Target, an MPN domain-containing protein from Bacteroidota: MMPVFADLNHEEFWILILNTANRVIGKQIISKGGLAGTVADPKIIFKTALEHNAAFIILAHNHPSGNLKPSTQDLQLTKKLVEGGKMLDLQVLDHLILTDKGYYSFGDQGLI

Starting design, a 68-residue minibinder: MKRITRILFQVAIYFAREYARELGVSDEEFERWVEQNFSPEDFERIFRDRGFSLRRVVRFVSEYFRRQ

Folding the sequences together gives this model.
Amino acid sequence: MMPVFADLNHEEFWILILNTANRVIGKQIISKGGLAGTVADPKIIFKTALEHNAAFIILAHNHPSGNLKPSTQDLQLTKKLVEGGKMLDLQVLDHLILTDKGYYSFGDQGLI
Amino acid sequence: MKRITRILFQVAIYFAREYARELGVSDEEFERWVEQNFSPEDFERIFRDRGFSLRRVVRFVSEYFRRQ
Repeated sequence: MMPVFADLNHEEFWILILNTANRVIGKQIISKGGLAGTVADPKIIFKTALEHNAAFIILAHNHPSGNLKPSTQDLQLTKKLVEGGKMLDLQVLDHLILTDKGYYSFGDQGLI
Repeated sequence: MKRITRILFQVAIYFAREYARELGVSDEEFERWVEQNFSPEDFERIFRDRGFSLRRVVRFVSEYFRRQ
């Protein structure tokens, strides 16, 4: 009934697309993974963001386990996207891991 | 307002709008609702007091528009 991540038994990775006024103007699902993890392709993420004229993006995904700790793959992906975003003048504002009870922010941890 | 609070507010507004659309609420009606009922200050207070929960946001929207 409520559209929250608690109903998913697998990971979804999406981007939120923001305009120059820092308003969210869209959401695009990038990948749907298995229970053990989600694989997101930087080429797809940047292609999608550019096609939607993003000025900024926020990365977001859920962990079905409820674990808020980022995986090694999450860390590696985030580094690639931040650096690539700098080259494309497309700032990654944050990467959020979301559960129905809380969040983890890469920005809060100094990783962005 | 703190950086993370501003980001989480934008996330909350986006999901609230999506849910309001599922209930048949126009974007214009939703924007008026936000101005009157879901201010950044209200969100910041709730976030400070209870933490962030998308479930709580969606419930709040659902309860408001169901009464309409």

The site includes target strands bearing W14, L16, K27, L96, L98 and Y103, along with the N-terminal residues and the loops around V24, D94 and D100. The binder meets it mainly through helix 1, helix 4 and the loop preceding helix 4. All structures and binding outcomes here are predictions, with no experimental measurement behind them.

## Step 1: I4A+L54K

Binder I4 rests against target Y103, S105 and D108, and binder L54 against target F5. Bottom line on I4A+L54K: poorer predicted binding. The variant cannot be placed reliably on the target. Shrinking one hydrophobic side chain and charging another probably removes useful packing, though either could be responsible.

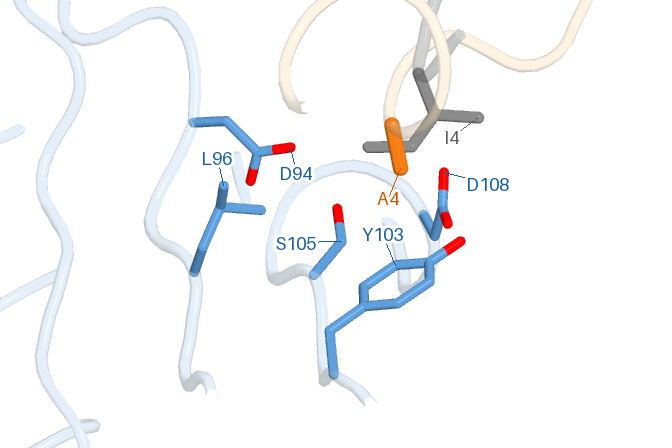
I4A near target D94, L96, Y103, S105 and D108, with the old side chain gray, the new one orange and target residues blue. The close-ups each come from a single predicted structure, whose polar contacts are dashed; only those that persist from model to model count as bonds in the text.

## Step 2: S53H

Binder S53, in the loop, hydrogen-bonds to the backbone of target D100. Following S53H, the target is expected to be bound about as well as by the running best. Histidine bonds to the backbone of target K101 instead, apparently an even exchange. The starting design is retained.

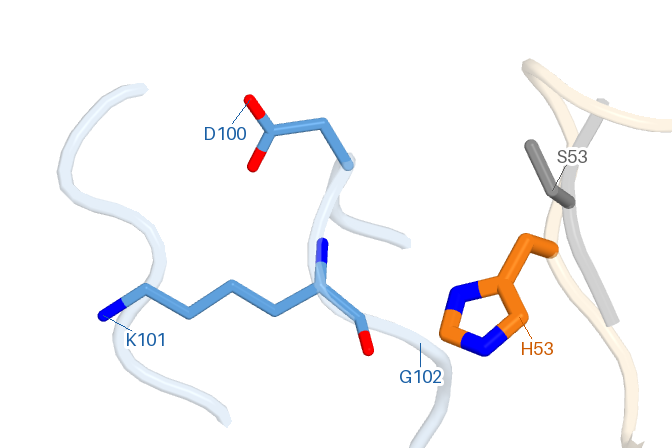
S53H beside target D100, K101 and G102.

## Step 3: R17S

Binder R17, on helix 1, only grazes target V24. As a variant of the running best, R17S is predicted to be about as effective a binder. Serine makes no lasting contact, while binder E18 gains a salt bridge to target K27. The arginine seems to contribute little, but the substitution is not adopted.

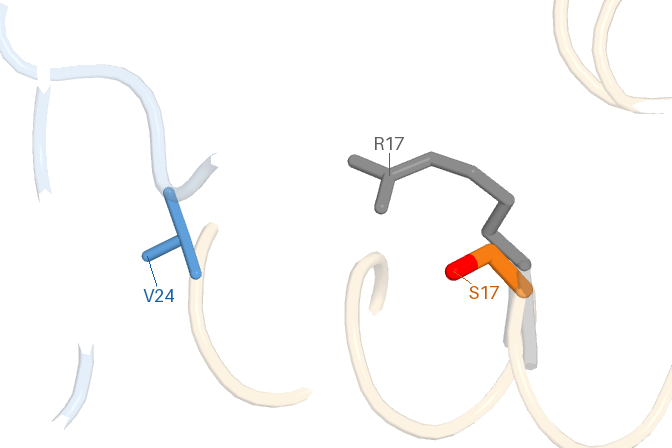
R17S near target V24.

## Step 4: L8T+F15W

On helix 1, binder L8 contacts target Y103 and binder F15 lies against target K27. Bottom line on L8T+F15W: poorer modelled binding. No dependable pose emerges. Threonine is smaller, more polar and less suited to a helix than leucine, and tryptophan needs more room than phenylalanine; either might disturb the fit.

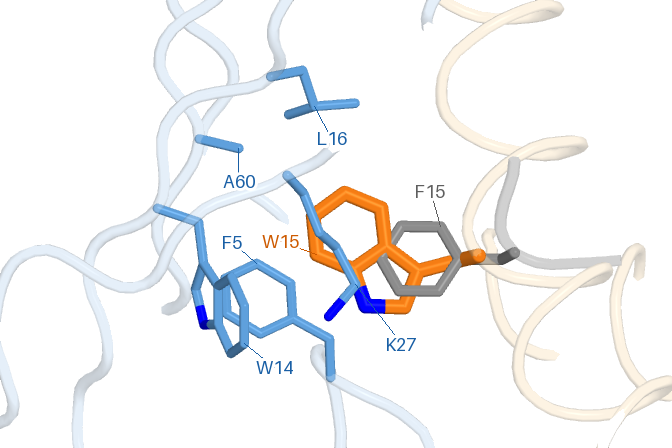
F15W among target F5, W14, L16, K27 and A60.

## Step 5: S53T

This substitution adds a methyl group to binder S53, the hydrogen-bond partner of the target D100 backbone. Following S53T, the target is predicted to be bound better than by the running best. Threonine only brushes target T99 through G102, but binder L54 gains contact with target L98, while binder Y14 loses its hydrogen bond to the target K27 backbone. The branched side chain may shape the loop so that L54 seats more fully. S53T is carried forward.

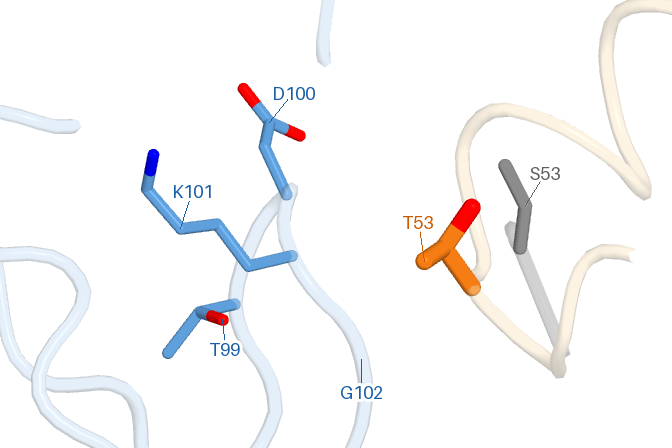
S53T beside target T99, D100, K101 and G102.

## Step 6: Q10N

Binder Q10, on helix 1, lightly touches target N22, R23 and V24. As a variant of the running best, Q10N is a comparable binder in the prediction. The shorter amide hydrogen-bonds to the target N22 backbone, and binder L8 gains contact with target L96. These additions bring no clear benefit, perhaps because an exposed hydrogen bond merely replaces one to water. Q10 stays.

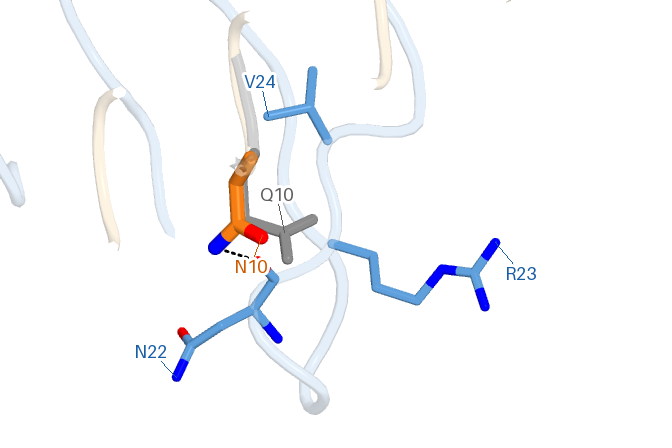
Q10N beside target N22, R23 and V24.

## Step 7: L8N+F15Y+F52M

Binder L8 and loop residue F52 both contact target Y103, and binder F15 now sits against target V4, W14, L16 and K27. Bottom line on L8N+F15Y+F52M: much poorer predicted binding. The binder has no trustworthy placement. Putting polar groups into largely greasy surroundings while removing an aromatic partner of target Y103 is a plausible cause, although the individual costs are unknown.

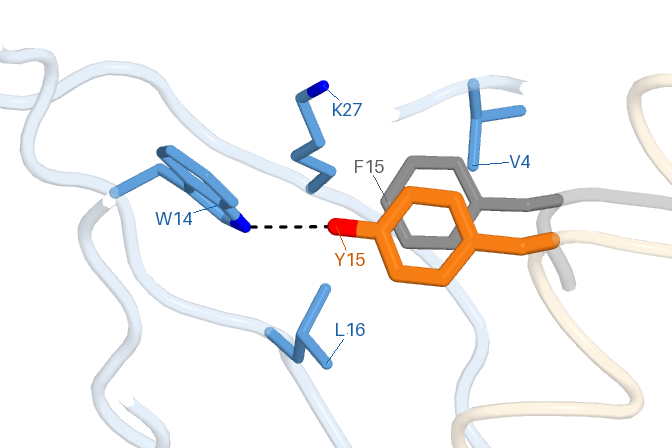
F15Y among target V4, W14, L16 and K27.

## Step 8: R3Q+Q10R+Y14I

Binder R3 forms a salt bridge with target D94 and a hydrogen bond to the target L93 backbone. Binder Q10 skirts target N22 through V24, and binder Y14 covers target V24, G26 and K27. Following R3Q+Q10R+Y14I, the target is expected to be bound far worse than by the running best. The pose is too uncertain to interpret. Glutamine cannot form the salt bridge, isoleucine lacks the broad ring, and the new arginine might repel target R23; any of these could contribute.

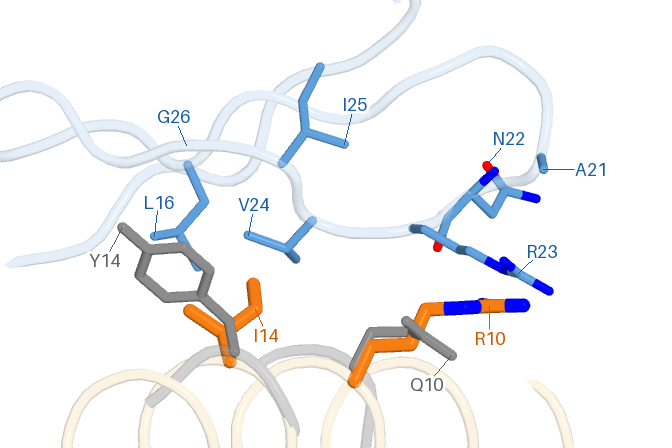
Y14I and Q10R, laid onto the earlier design's pose, near target L16 and A21 through G26.

## Step 9: R55E

Binder R55, on helix 4, touches target M2 and forms a salt bridge with target D100. As a variant of the running best, R55E is computed to bind about equally well. Glutamate has no persistent contact with the target. That a charge reversal changes so little suggests the salt bridge is dispensable. The running best is unchanged.

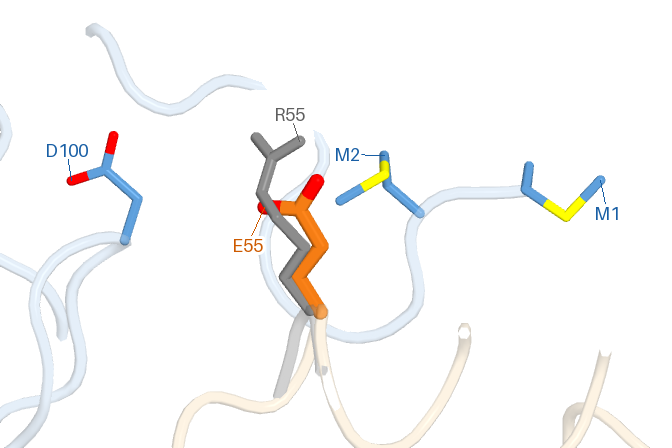
R55E near target M1, M2 and D100.

## Step 10: Q10E+T53Q

Binder Q10 and T53 make glancing contacts with target N22 through V24 and T99 through G102, respectively. Bottom line on Q10E+T53Q: poorer predicted binding. Both new side chains remain peripheral. Binder Y14 regains its hydrogen bond to the target K27 backbone and binder F47 meets target Y103, but binder L54 leaves target L98. This reverses the shifts seen with S53T, hinting that losing threonine matters, though an effect of Q10E cannot be excluded.

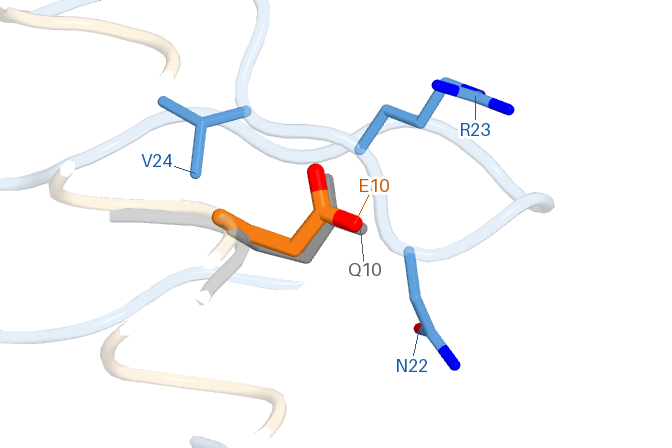
Q10E beside target N22, R23 and V24.

## Step 11: V11I+Y14N+V58L

Binder V11 contacts target L16, binder Y14 spans target V24, G26 and K27, and binder V58 on helix 4 meets target P3. Following V11I+Y14N+V58L, the target is predicted to be bound far worse than by the running best. I11 additionally reaches target L96, and L58 moves onto target M2, V4 and F5, but N14 keeps only target K27. Binder I4 loses target S105 and D108, and binder L54 loses target L98. The missing ring may be costly, or the larger aliphatic residues may lever neighbors off the surface.

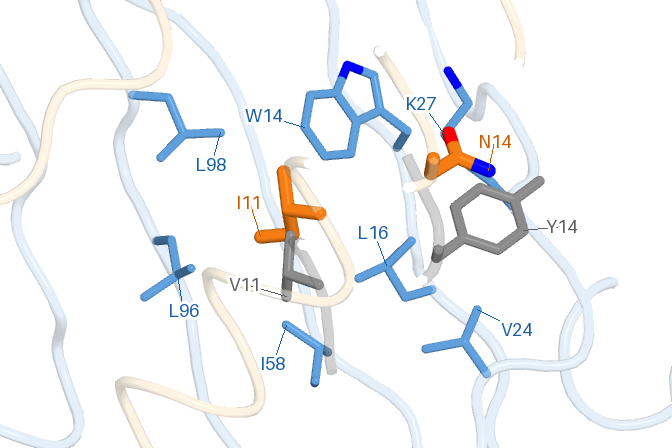
Y14N and V11I among target W14, L16, V24, K27, I58, L96 and L98.

## Step 12: Q10L+F52P+V58Q

Binder Q10 borders target N22 through V24, binder F52 leans on target Y103, and binder V58 on target P3. As a variant of the running best, Q10L+F52P+V58Q is a weaker predicted binder. L10 reaches target L18 and I58, P52 still touches target Y103, and Q58 shifts to target M1. Binder R55 loses its salt bridge. The added hydrophobic contact may not compensate for a smaller ring at position 52 and a polar residue at position 58.

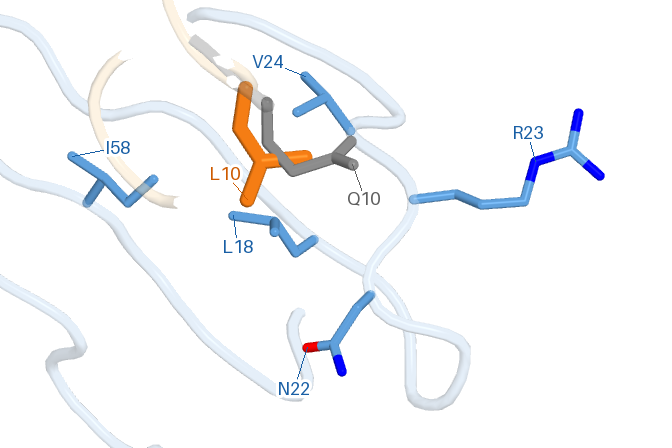
Q10L among target L18, N22, R23, V24 and I58.

## Step 13: Y19R+I46R

In the running best, neither binder Y19 on helix 1 nor I46 on helix 3 consistently touches the target. Bottom line on Y19R+I46R: improved predicted binding. R19 just reaches target M1 and M2, and R46 stays out of contact. Binder L8 gains target L96, binder L54 gains target F5, and binder R55 switches its salt bridge from target D100 to D7. The new side chains' own contacts do not explain the gain, which may come from a subtle reseating of the binder. Both substitutions are kept.

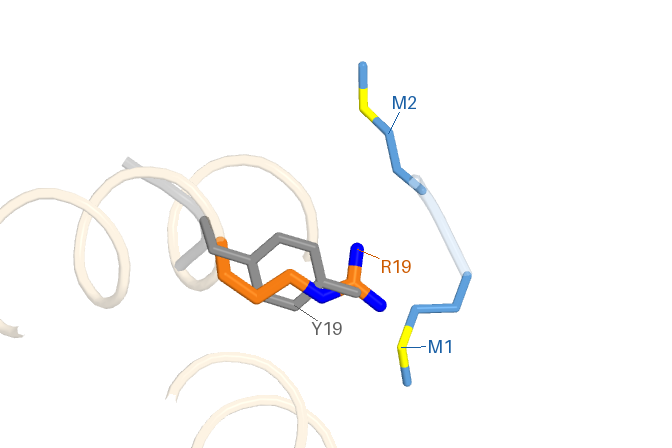
Y19R near target M1 and M2.

## Step 14: F9Y+G51P+R55E

Binder F9 on helix 1 and G51 in the loop have no regular target partners, while binder R55 pairs with target D7. Following F9Y+G51P+R55E, the target is expected to be bound better than by the running best. Y9 remains off the interface, P51 skims target K101 and G102, and E55 lies against target V4, close to the like charge of target D7. Binder Y14 trades target L16 for I25, and binder I7 loses target I58 and L93.

The contacts offer no clear explanation. R55E alone made little difference in an earlier background, and proline may stiffen the loop usefully, but no single substitution can be credited. All three are carried forward.

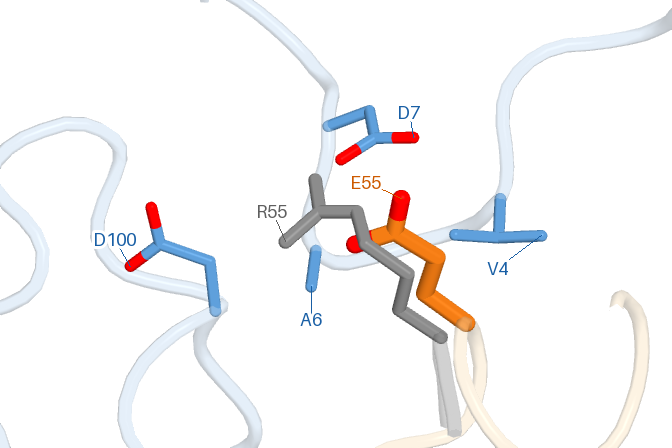
R55E near target V4, A6, D7 and D100.

## Step 15: E22R+L54M+E55K

Binder E22 on helix 1 grazes target M2, binder L54 sits against target F5 and L98, and binder E55 lies by target V4 and D7. As a variant of the running best, E22R+L54M+E55K is predicted to be a far weaker binder. R22, M54 and K55 make only faint contact with target V4, L98 and M1, respectively, and binder T53 loses its contact with target D100. Lysine forms no salt bridge to target D7. Loss of leucine's packing is a likely contributor, though it is not isolated.

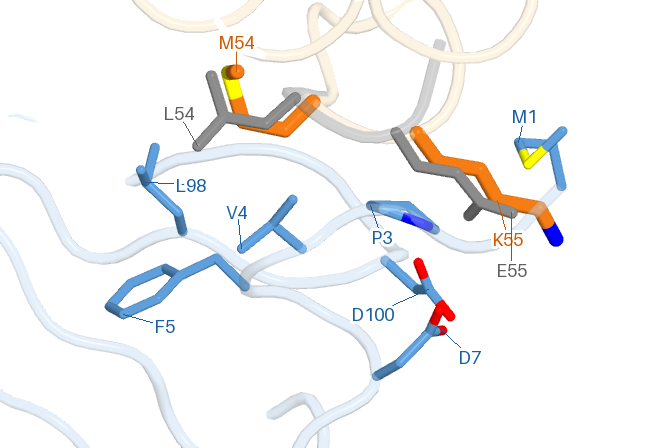
L54M and E55K near target M1, P3, V4, F5, D7, L98 and D100.

## Step 16: Q10D+F52Q

Binder Q10 now rests on target R23, and binder F52 on target Y103. Bottom line on Q10D+F52Q: much poorer computed binding. D10 only brushes target N22 and V24, and Q52 contacts target D100 instead of Y103. Binder Y14 loses target I25, and binder T53 loses target D100. Removing the aromatic pairing probably loosens the loop, and aspartate may also destabilize helix 1.

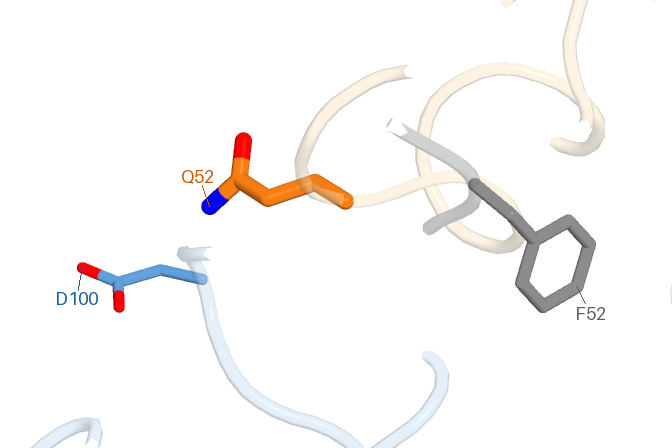
F52Q near target D100, with the old binder laid onto the new pose.

## Step 17: L8F+F52I+E55L

Binder L8 contacts target L96 and Y103, binder F52 also contacts target Y103, and binder E55 lies against target V4. Following L8F+F52I+E55L, the target is predicted to be bound far worse than by the running best. The binder shifts position. F8 additionally reaches target L98 and L55 meets target P3, but I52 loses touch with the target. Despite some new contacts elsewhere, binder V11 leaves target L16, F15 leaves target W14, and T53 leaves target D100. The bulkier F8 may displace helix 1 while isoleucine fails to anchor the loop.

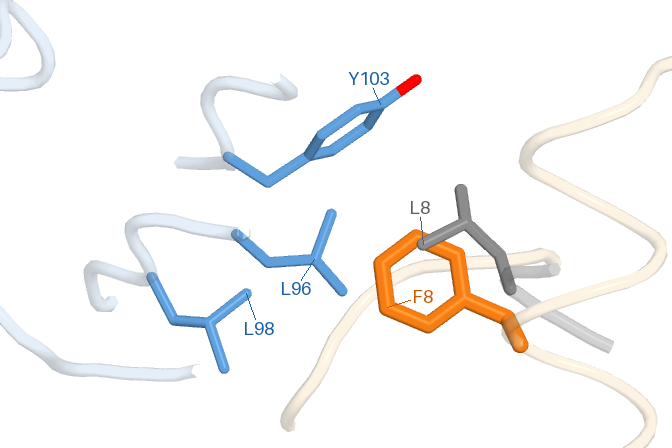
L8F beside target L96, L98 and Y103.

## The final design

The best design overall comes from step 14 and carries F9Y+Y19R+I46R+G51P+S53T+R55E. It has a confidently modelled interface and is predicted to bind far better than the starting design.

Final sequence: MKRITRILYQVAIYFARERARELGVSDEEFERWVEQNFSPEDFERRFRDRPFTLERVVRFVSEYFRRQ

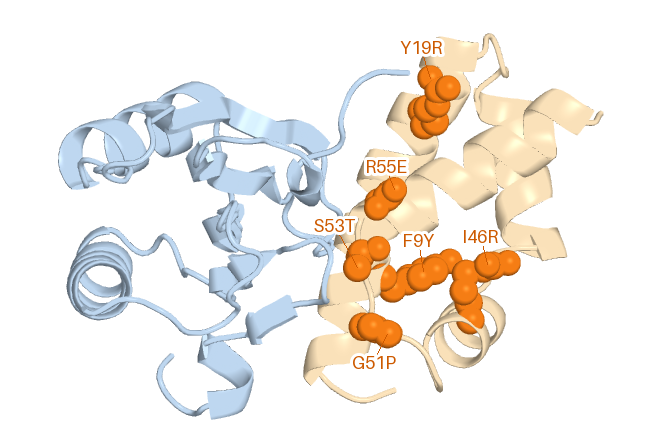
The final complex, with the target pale blue, the binder pale orange and side chains that differ from the start as orange spheres.

## What the predictions favor

The predictions favor close-fitting hydrophobic residues along binder helix 1: I4 against target Y103, S105 and D108, L8 against target L96 and Y103, and V11 against target L16. Aromatic rings suit the stretch around target K27, with binder Y14 also covering target V24 through G26 and binder F15 meeting target W14. Binder R3 supplies a positive partner for target D94, which binder I7 also touches.

In the loop and helix 4, the favored arrangement is aromatic F52 against target Y103, compact, branched T53 beside target D100, L54 against target F5 and L98, and V58 against target V4. Only threonine's predicted benefit is shown by a single substitution; the case for the others rests on contacts and combined changes.

The margins appear more forgiving, accepting serine at binder position 17, either amide at 10, and arginine or glutamate at 55. The predictions argue against making the central hydrophobic residues polar, removing the rings at binder positions 14 and 52, or adding bulk merely to reach more of the target.